# A two-helix minibinder against a C_GCAxxG_C_C family protein

The target, a C_GCAxxG_C_C family protein: MSRVQDAVGIFEQGFSCSQAVLTAFSESLGLDREKALKISQPFGGGMASLGMTCGAVTGAMLAIGLKYGRTRPEDEEAKQKTYRLVRELLRRFEGRHGSVVCRDLIGVDLSAPDGHKLGAERGVFVNLCPGFVADAAQILEEIL

The 72-residue starting binder: DEIEEVERAIRRAKRQVAYLEEMLEEALANPEKYPSPEKYEKRVASLIATIDYMQSRIAIDEARLAKLRAQQ

A model of the two together, with the target as the first chain:
């Protein structure tokens, strides 16, 4: 629960979904806050505001990799474990929300000319996205 | 298939509405957790606006689904 609250708090400070989820776990996994924020930032807005995979999900993938990722190409056990955990994350997240894709989740395509303005006017970043961050962090607490 | 895609979108939007309604219920039950009446009213209005938006999406998709099913 504390990591879930941490992730939501980071998101509510104005960081992206991906920064919020990774950064809530990263220091306990050996990556300092500044580096965690930097490496996760490009995944915001569903990958550079293209409305693709939700940043909460990609931030969780980075956390899985940080803990279990292979560092030698022959380490098949680490590769398979990380893929299994990512598939489980995706299954749980998609089961709850019906998609892992940002534009599906919020009903607004952030890559469209007025996407950010419409999202803000409809309250989706304030009222929907914190739930995606919380759920991704909760799944991480259960599978890491 | 297009019918299945619309059905999934409706289910997704309904789940999101249920989540938003829980948040609204929590806010209405706990006005004292807010620093001012203005912040409380803004939070409640924001949640209602998002719920209304999501309900309009559901209505549009339900009408589309009915039209697609009538064409089969």
């Amino acid at each position: 629960m504390s990591r879930v609250q941490d992730a939501v708090g980071i998101f509510e400070q104005g960081f992206s979904c991906s920064q919020a989820v990774l950064t809530a776990f990263s220091e306990s996994l050996g990556l300092d806050r500044e580096k965690a924020l930097k490496i996760s930032q490009p995944f915001g807005g569903g990958m550079a505001s293209l409305g693709m995979t939700c940043g909460a999900v990609t931030g969780a993938m980075l956390a899985i990799g940080l803990k279990y990722g292979r560092t030698r190409p022959e380490d098949e056990e680490a590769k398979q474990k990380t893929y299994r955990l990512v598939r489980e994350l995706l299954r749980r997240f998609e089961g709850r929300h019906g998609s892992v894709v940002c534009r599906d989740l919020i009903g607004v395509d952030l890559s469209a000319p007025d996407g950010h303005k419409l999202g803000a006017e409809r309250g989706v970043f304030v009222n929907l996205c914190p739930g995606f961050v919380a759920d991704a962090a909760q799944i991480l607490e259960e599978i890491l | 298939d297009e019918i299945e895609e619309v059905e999934r979108a409706i289910r997704r939007a309904k789940r999101q509405v249920a989540y938003l309604e829980e948040m609204l219920e929590e806010a209405l039950a706990n006005p004292e957790k807010y620093p001012s009446p203005e912040k409380y009213e803004k939070r409640v209005a924001s949640l209602i606006a998002t719920i209304d938006y999501m309900q309009s999406r559901i209505a549009i998709d339900e009408a589309r689904l009915a039209k697609l099913r009538a064409q089969q």

The site comprised two stretches of target helix and loop, Gly95 to Val108 and Glu121 to Phe132; residues numbered below these belong to the binder. Both binder helices lay against it. All complexes were modelled, and every binding outcome is a prediction rather than a measurement. Each variant was built on and compared with the incumbent, the best design to that point.

## The second helix and its neighbours

The first variant changed arginine 43 to valine, serine 46 to asparagine, tyrosine 53 to serine and arginine 57 to histidine. Arg43 and Ser46 had hydrogen-bonded to the target's Asn127, Tyr53 had engaged Gly107, Arg122 and Val124, and Arg57 had rested against Gly107. Predicted affinity turned out far lower. The variant could not be placed reliably, and no single replacement could be blamed.

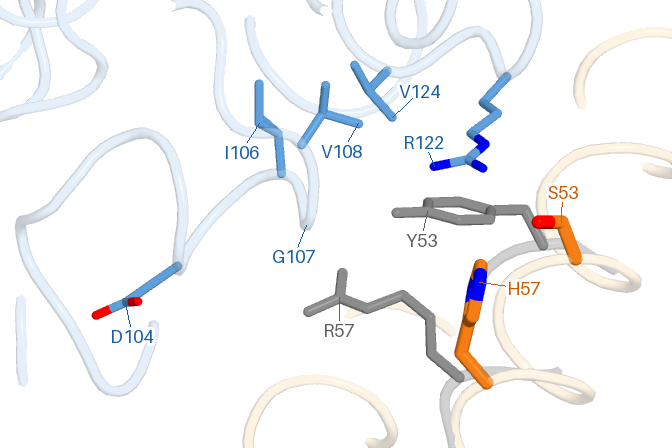
Tyrosine 53 to serine and arginine 57 to histidine, overlaid on the earlier pose near target Gly107, Arg122 and Val124, with old side chains gray, new ones orange and target residues blue. Only one of the repeated predictions is pictured each time, with dashes for its possible hydrogen bonds; only those that persist from model to model count as bonds in the text.

Next came arginine 15 to asparagine with alanine 49 to lysine. Arg15 had grazed the target's Arg96, His97 and Gly98, and Ala49 had grazed Arg122. Modelled binding was essentially untouched, and the incumbent stayed. Asn15 bonded to the Arg96 backbone and Lys49 to that of Glu121, perhaps too near solvent to add much.

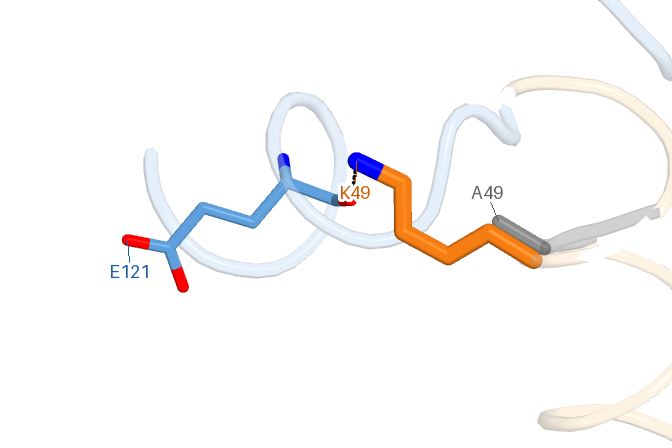
Alanine 49 to lysine, with target Glu121.

Leucine 20 to glutamine was paired with arginine 57 to serine. Leu20 had lain against the target's Asn127 and Leu128, and Arg57 against Gly107. Of the two designs, the incumbent was by far the better predicted binder. The variant found no dependable pose; losing the nonpolar cover over Leu128 may have contributed, though neither replacement was tried alone.

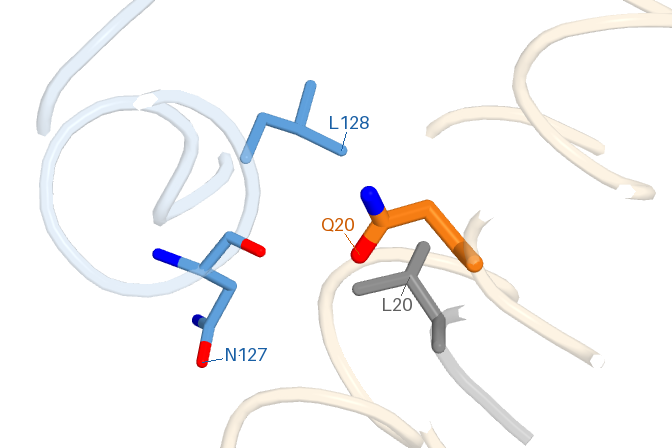
Leucine 20 to glutamine, with target Asn127 and Leu128.

Alanine 49 to threonine altered a residue that only brushed the target's Arg122. Predicted affinity went up, and this variant became the incumbent. Thr49 settled against Arg122, its branched side chain probably reaching surface that alanine was too short to cover.

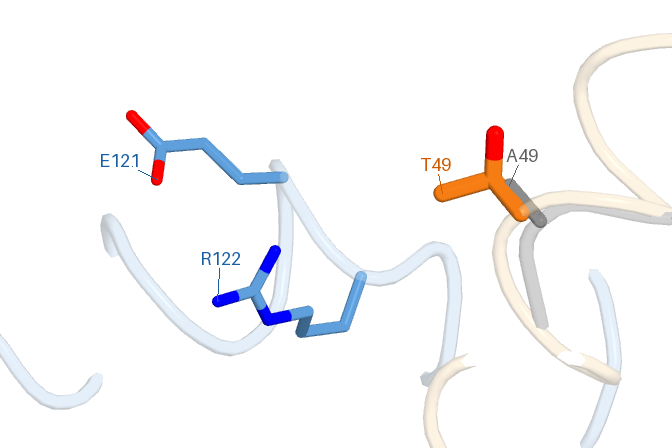
Alanine 49 to threonine, with target Glu121 and Arg122.

## Around the target's Asn127 and Leu128

Arginine 43 to lysine exchanged one of Asn127's hydrogen-bond partners. Computed binding stayed put, so arginine was retained. Lys43 made the same bond, and the binder's Tyr53 gained one to Arg122. Either long, basic donor apparently served.

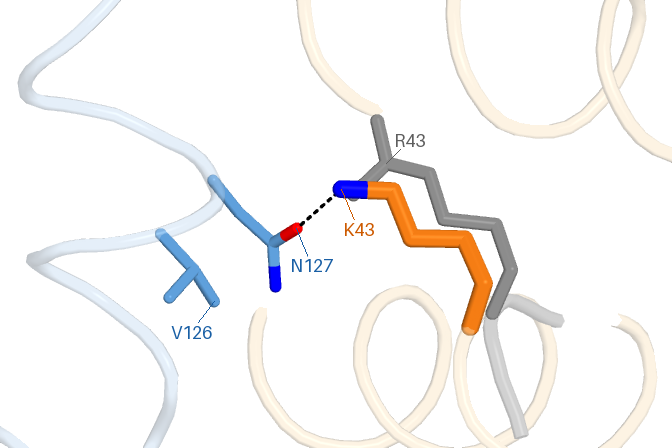
Arginine 43 to lysine, with target Val126 and Asn127.

Leucine 47 to alanine shortened a side chain that leaned on Asn127. After this replacement the binder was predicted to bind much more loosely, and leucine stayed. No trustworthy pose emerged. Leucine's bulk may have supported both the contact and the packing between the binder's helices.

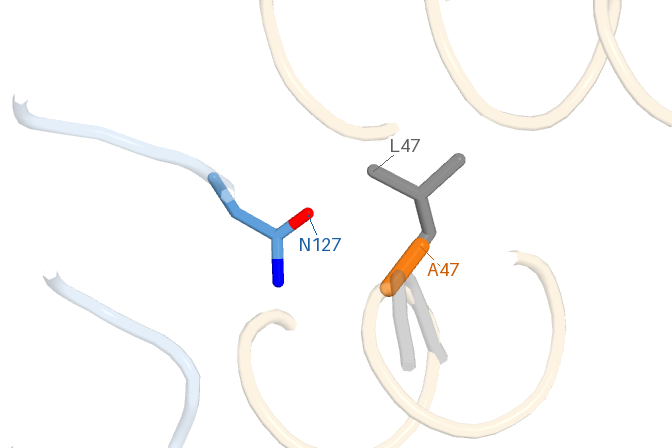
Leucine 47 to alanine, with target Asn127.

Glutamine 16 to phenylalanine replaced a residue that bonded to the target's Leu105 backbone and touched Leu128. Predicted affinity came out far lower, and the variant was dropped. Its placement was uncertain, but phenylalanine cannot supply that hydrogen bond, which plausibly mattered.

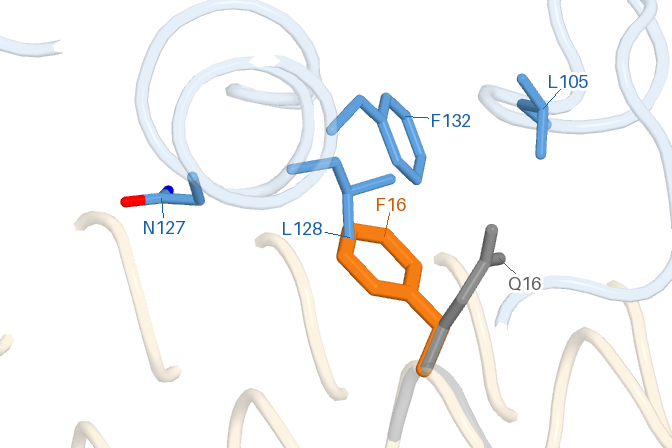
Glutamine 16 to phenylalanine, overlaid on the earlier pose, with target Leu105, Leu128 and Phe132.

In another variant, serine 46 to leucine changed a residue bonded to Asn127 through both backbone and side chain. Binding to the target was predicted to be about the same, and serine remained. Leu46 lay against Gly123 and Val126 instead, while the binder's Thr50 lost its bond to the Gly123 backbone. New packing seemingly offset the lost polar contacts.

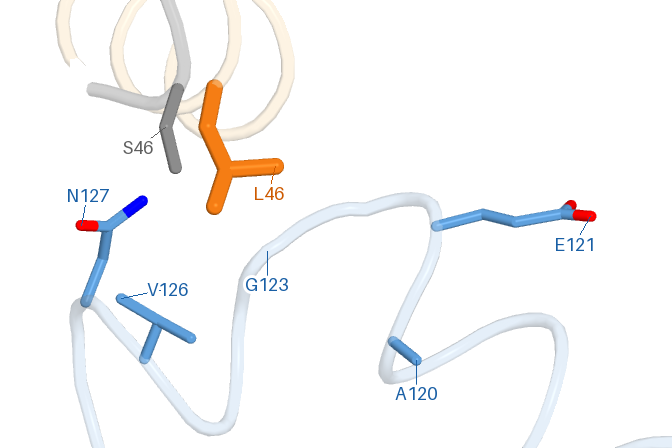
Serine 46 to leucine, with target Gly123, Val126 and Asn127.

## Along the second helix and beyond the contact face

Tyrosine 53 to phenylalanine removed a hydroxyl from a residue that bonded to the target's Gly107 backbone and sat against Val108, Arg122 and Val124. Between variant and incumbent, the predictions preferred the variant, which was carried forward. Phe53 kept that packing and now lay against Gly107 too. This largely nonpolar patch probably suited a plain ring, the hydroxyl's bond not repaying the cost of shedding water.

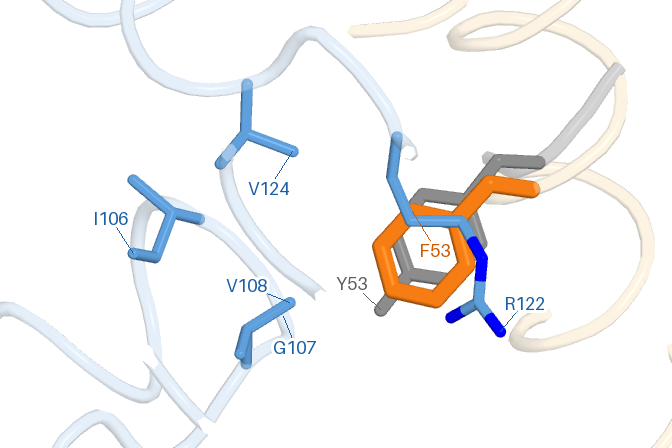
Tyrosine 53 to phenylalanine, with target Gly107, Val108, Arg122 and Val124.

Leucine 47 to isoleucine came with alanine 59 to valine. Leu47 had rested on Asn127, while Ala59 had no persistent target contact. Predicted affinity rose, and both replacements were kept. Ile47 only skimmed Asn127 and Val59 stayed clear of the target, but the binder's Met23 now reached Asn127. A small repacking was conceivable, though the contacts did not clearly explain the gain.

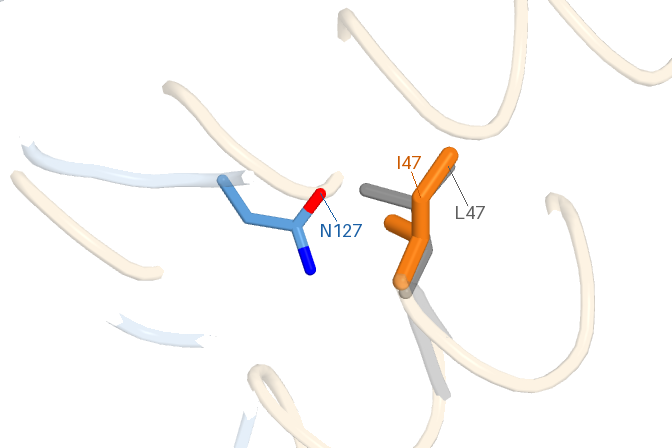
Leucine 47 to isoleucine, with target Asn127.

The next variant combined alanine 13 to asparagine, glutamate 21 to arginine, glutamate 26 to tyrosine and methionine 54 to lysine. Only Met54 had touched the target, lightly, at Ile106 and Leu128. Computed binding went up, and all four entered the incumbent. Lys54 bonded to the Ile106 backbone; the other three remained off the interface. The binder's Arg12 gained contact with Leu105 but lost Ser99 and its Gly98 bond, and Arg57 lost a bond to Gly107. Lysine's amine may have helped, as might the more positive overall charge, but nothing isolated either.

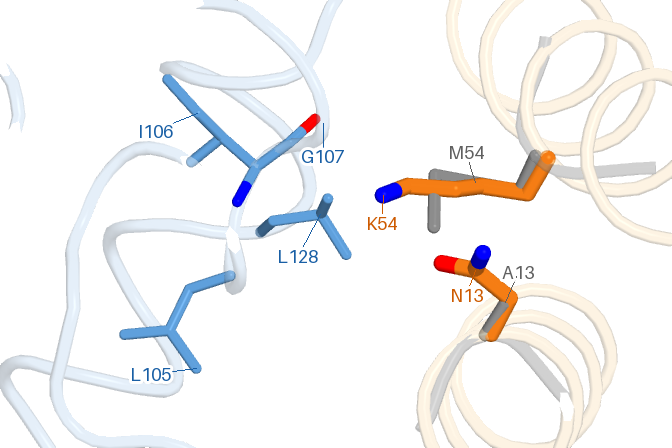
Methionine 54 to lysine and alanine 13 to asparagine, with target Leu105, Ile106, Gly107 and Leu128.

## The first helix and the Asn127 contact

Arginine 12 to alanine was combined with arginine 15 to serine. Arg12 had spanned the target's His97, Gly98, Asp104 and Leu105, bonding to the Asp104 backbone, and Arg15 had bonded to the Gly95 backbone. The resulting binder was expected to bind far more loosely and was set aside. Ala12 scarcely reached His97 and Gly98, Ser15 made no lasting contact, and Lys54 lost its Ile106 bond. The short side chains probably left this end unanchored.

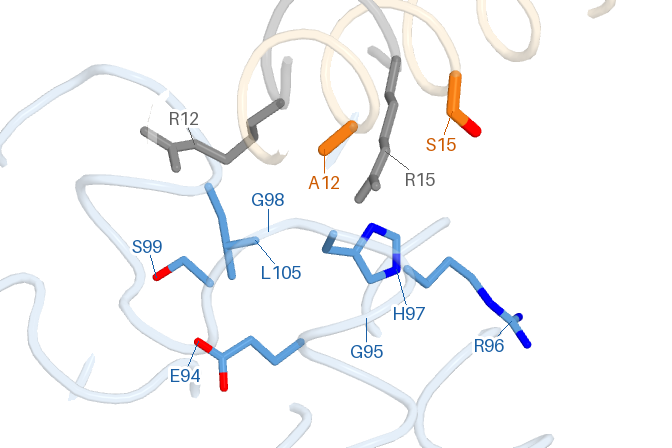
Arginine 12 to alanine and arginine 15 to serine, with target Gly95, His97, Gly98 and Leu105.

Glutamine 16 to tyrosine revisited the residue bonded to the Leu105 backbone and touching Leu128. Predicted affinity proved lower, so glutamine stayed. Tyr16 bonded to His97 and contacted His97, Leu105, Leu128 and Phe132. That broader contact apparently could not replace the backbone bond, although the hydroxyl may explain why tyrosine cost less than phenylalanine had in an earlier background.

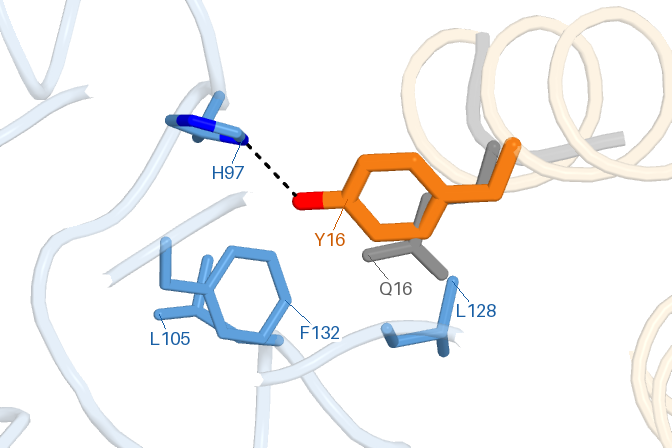
Glutamine 16 to tyrosine, with target His97, Leu105, Leu128 and Phe132.

Methionine 23 to phenylalanine accompanied isoleucine 47 to glutamine. Met23 had lain against Asn127, and Ile47 had just brushed it. Modelled binding was severely compromised, and neither replacement was kept. With no reliable pose, crowding by the ring and added polarity at position 47 both remained possible causes.

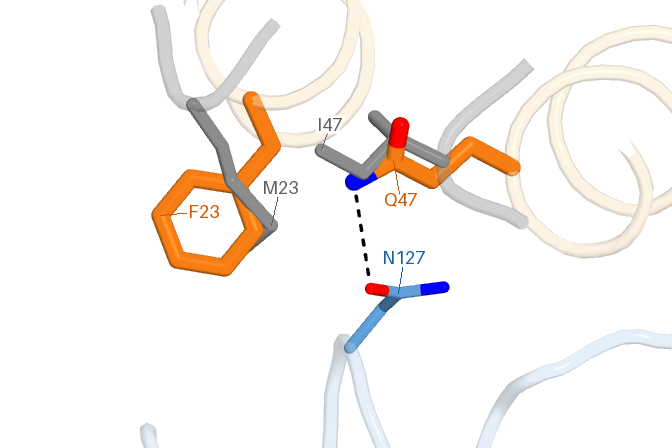
Methionine 23 to phenylalanine and isoleucine 47 to glutamine, with target Asn127.

Isoleucine 47 to alanine trimmed that same marginal neighbour of Asn127 on its own. Of the two designs, the incumbent was the better predicted binder. Ala47 still grazed Asn127, so the contacts did not explain the loss. As with the earlier alanine here, weaker support within the binder was a plausible cause.

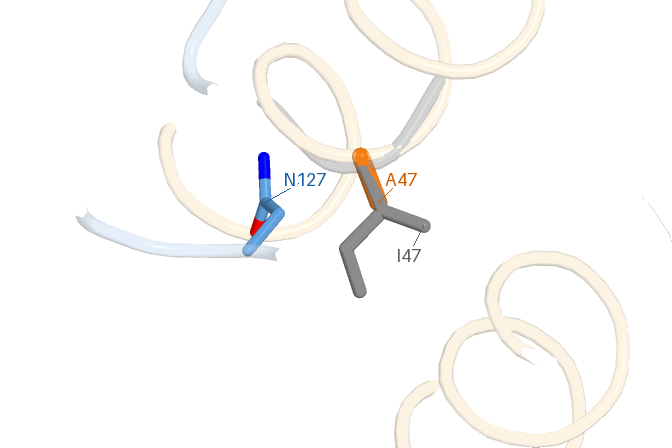
Isoleucine 47 to alanine, with target Asn127.

Arginine 15 to valine was paired with glutamine 16 to isoleucine. The old residues had bonded to the target backbone at Gly95 and Leu105, respectively, with Gln16 also touching Leu128. Predicted affinity fell sharply, and the incumbent stood. Val15 held no stable contact and Ile16 kept only Leu128. Elsewhere, Arg12 lost Leu105, Leu20 lost Asn127, and Thr50 lost its Gly123 bond. Removing both donors probably loosened the seating of the whole binder.

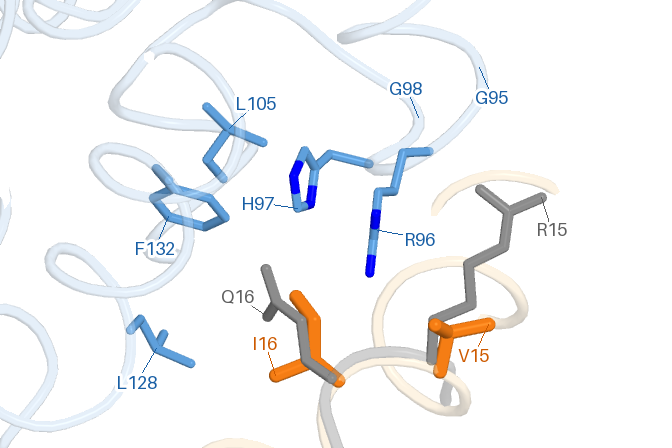
Arginine 15 to valine and glutamine 16 to isoleucine, with target Gly95, Leu105 and Leu128.

## The interface as a whole

The best design carried Asn13, Arg21, Tyr26, Ile47, Thr49, Phe53, Lys54 and Val59. Its interface was confidently modelled, and it was predicted to bind far better than the start.

Its sequence: DEIEEVERAIRRNKRQVAYLREMLEYALANPEKYPSPEKYEKRVASIITTIDFKQSRIVIDEARLAKLRAQQ

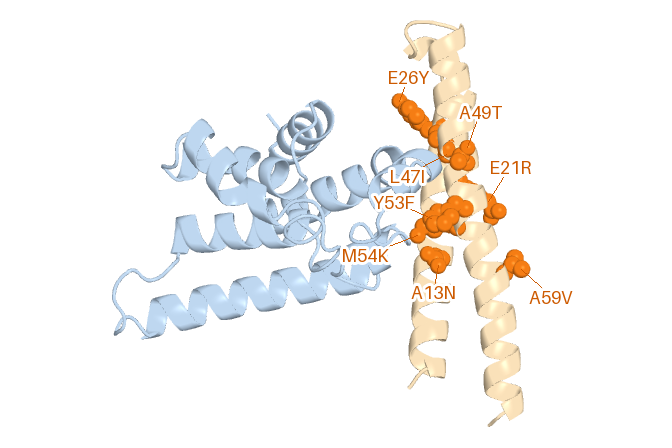
The final complex, with the target pale blue, the binder pale orange and side chains differing from the start as orange spheres.

The predictions favored a binder that offered hydrogen-bond donors to the target's backbone: Arg12 to Asp104, Gln16 to Leu105 and, less certainly, Arg15 to Gly95 and Lys54 to Ile106. Around the target's Asn127 and Leu128, they favored polar partners at binder positions 43 and 50 beside packing from Tyr19, Leu20 and Met23, with a bulky aliphatic residue at 47. Position 43 accepted arginine or lysine, and 46 serine or leucine. Against the target's Arg122, threonine at 49 and phenylalanine at 53 each improved predicted binding alone. The changes to avoid were aromatic replacements at 16, alanine at 47, and shortening the arginines at 12 and 15 together.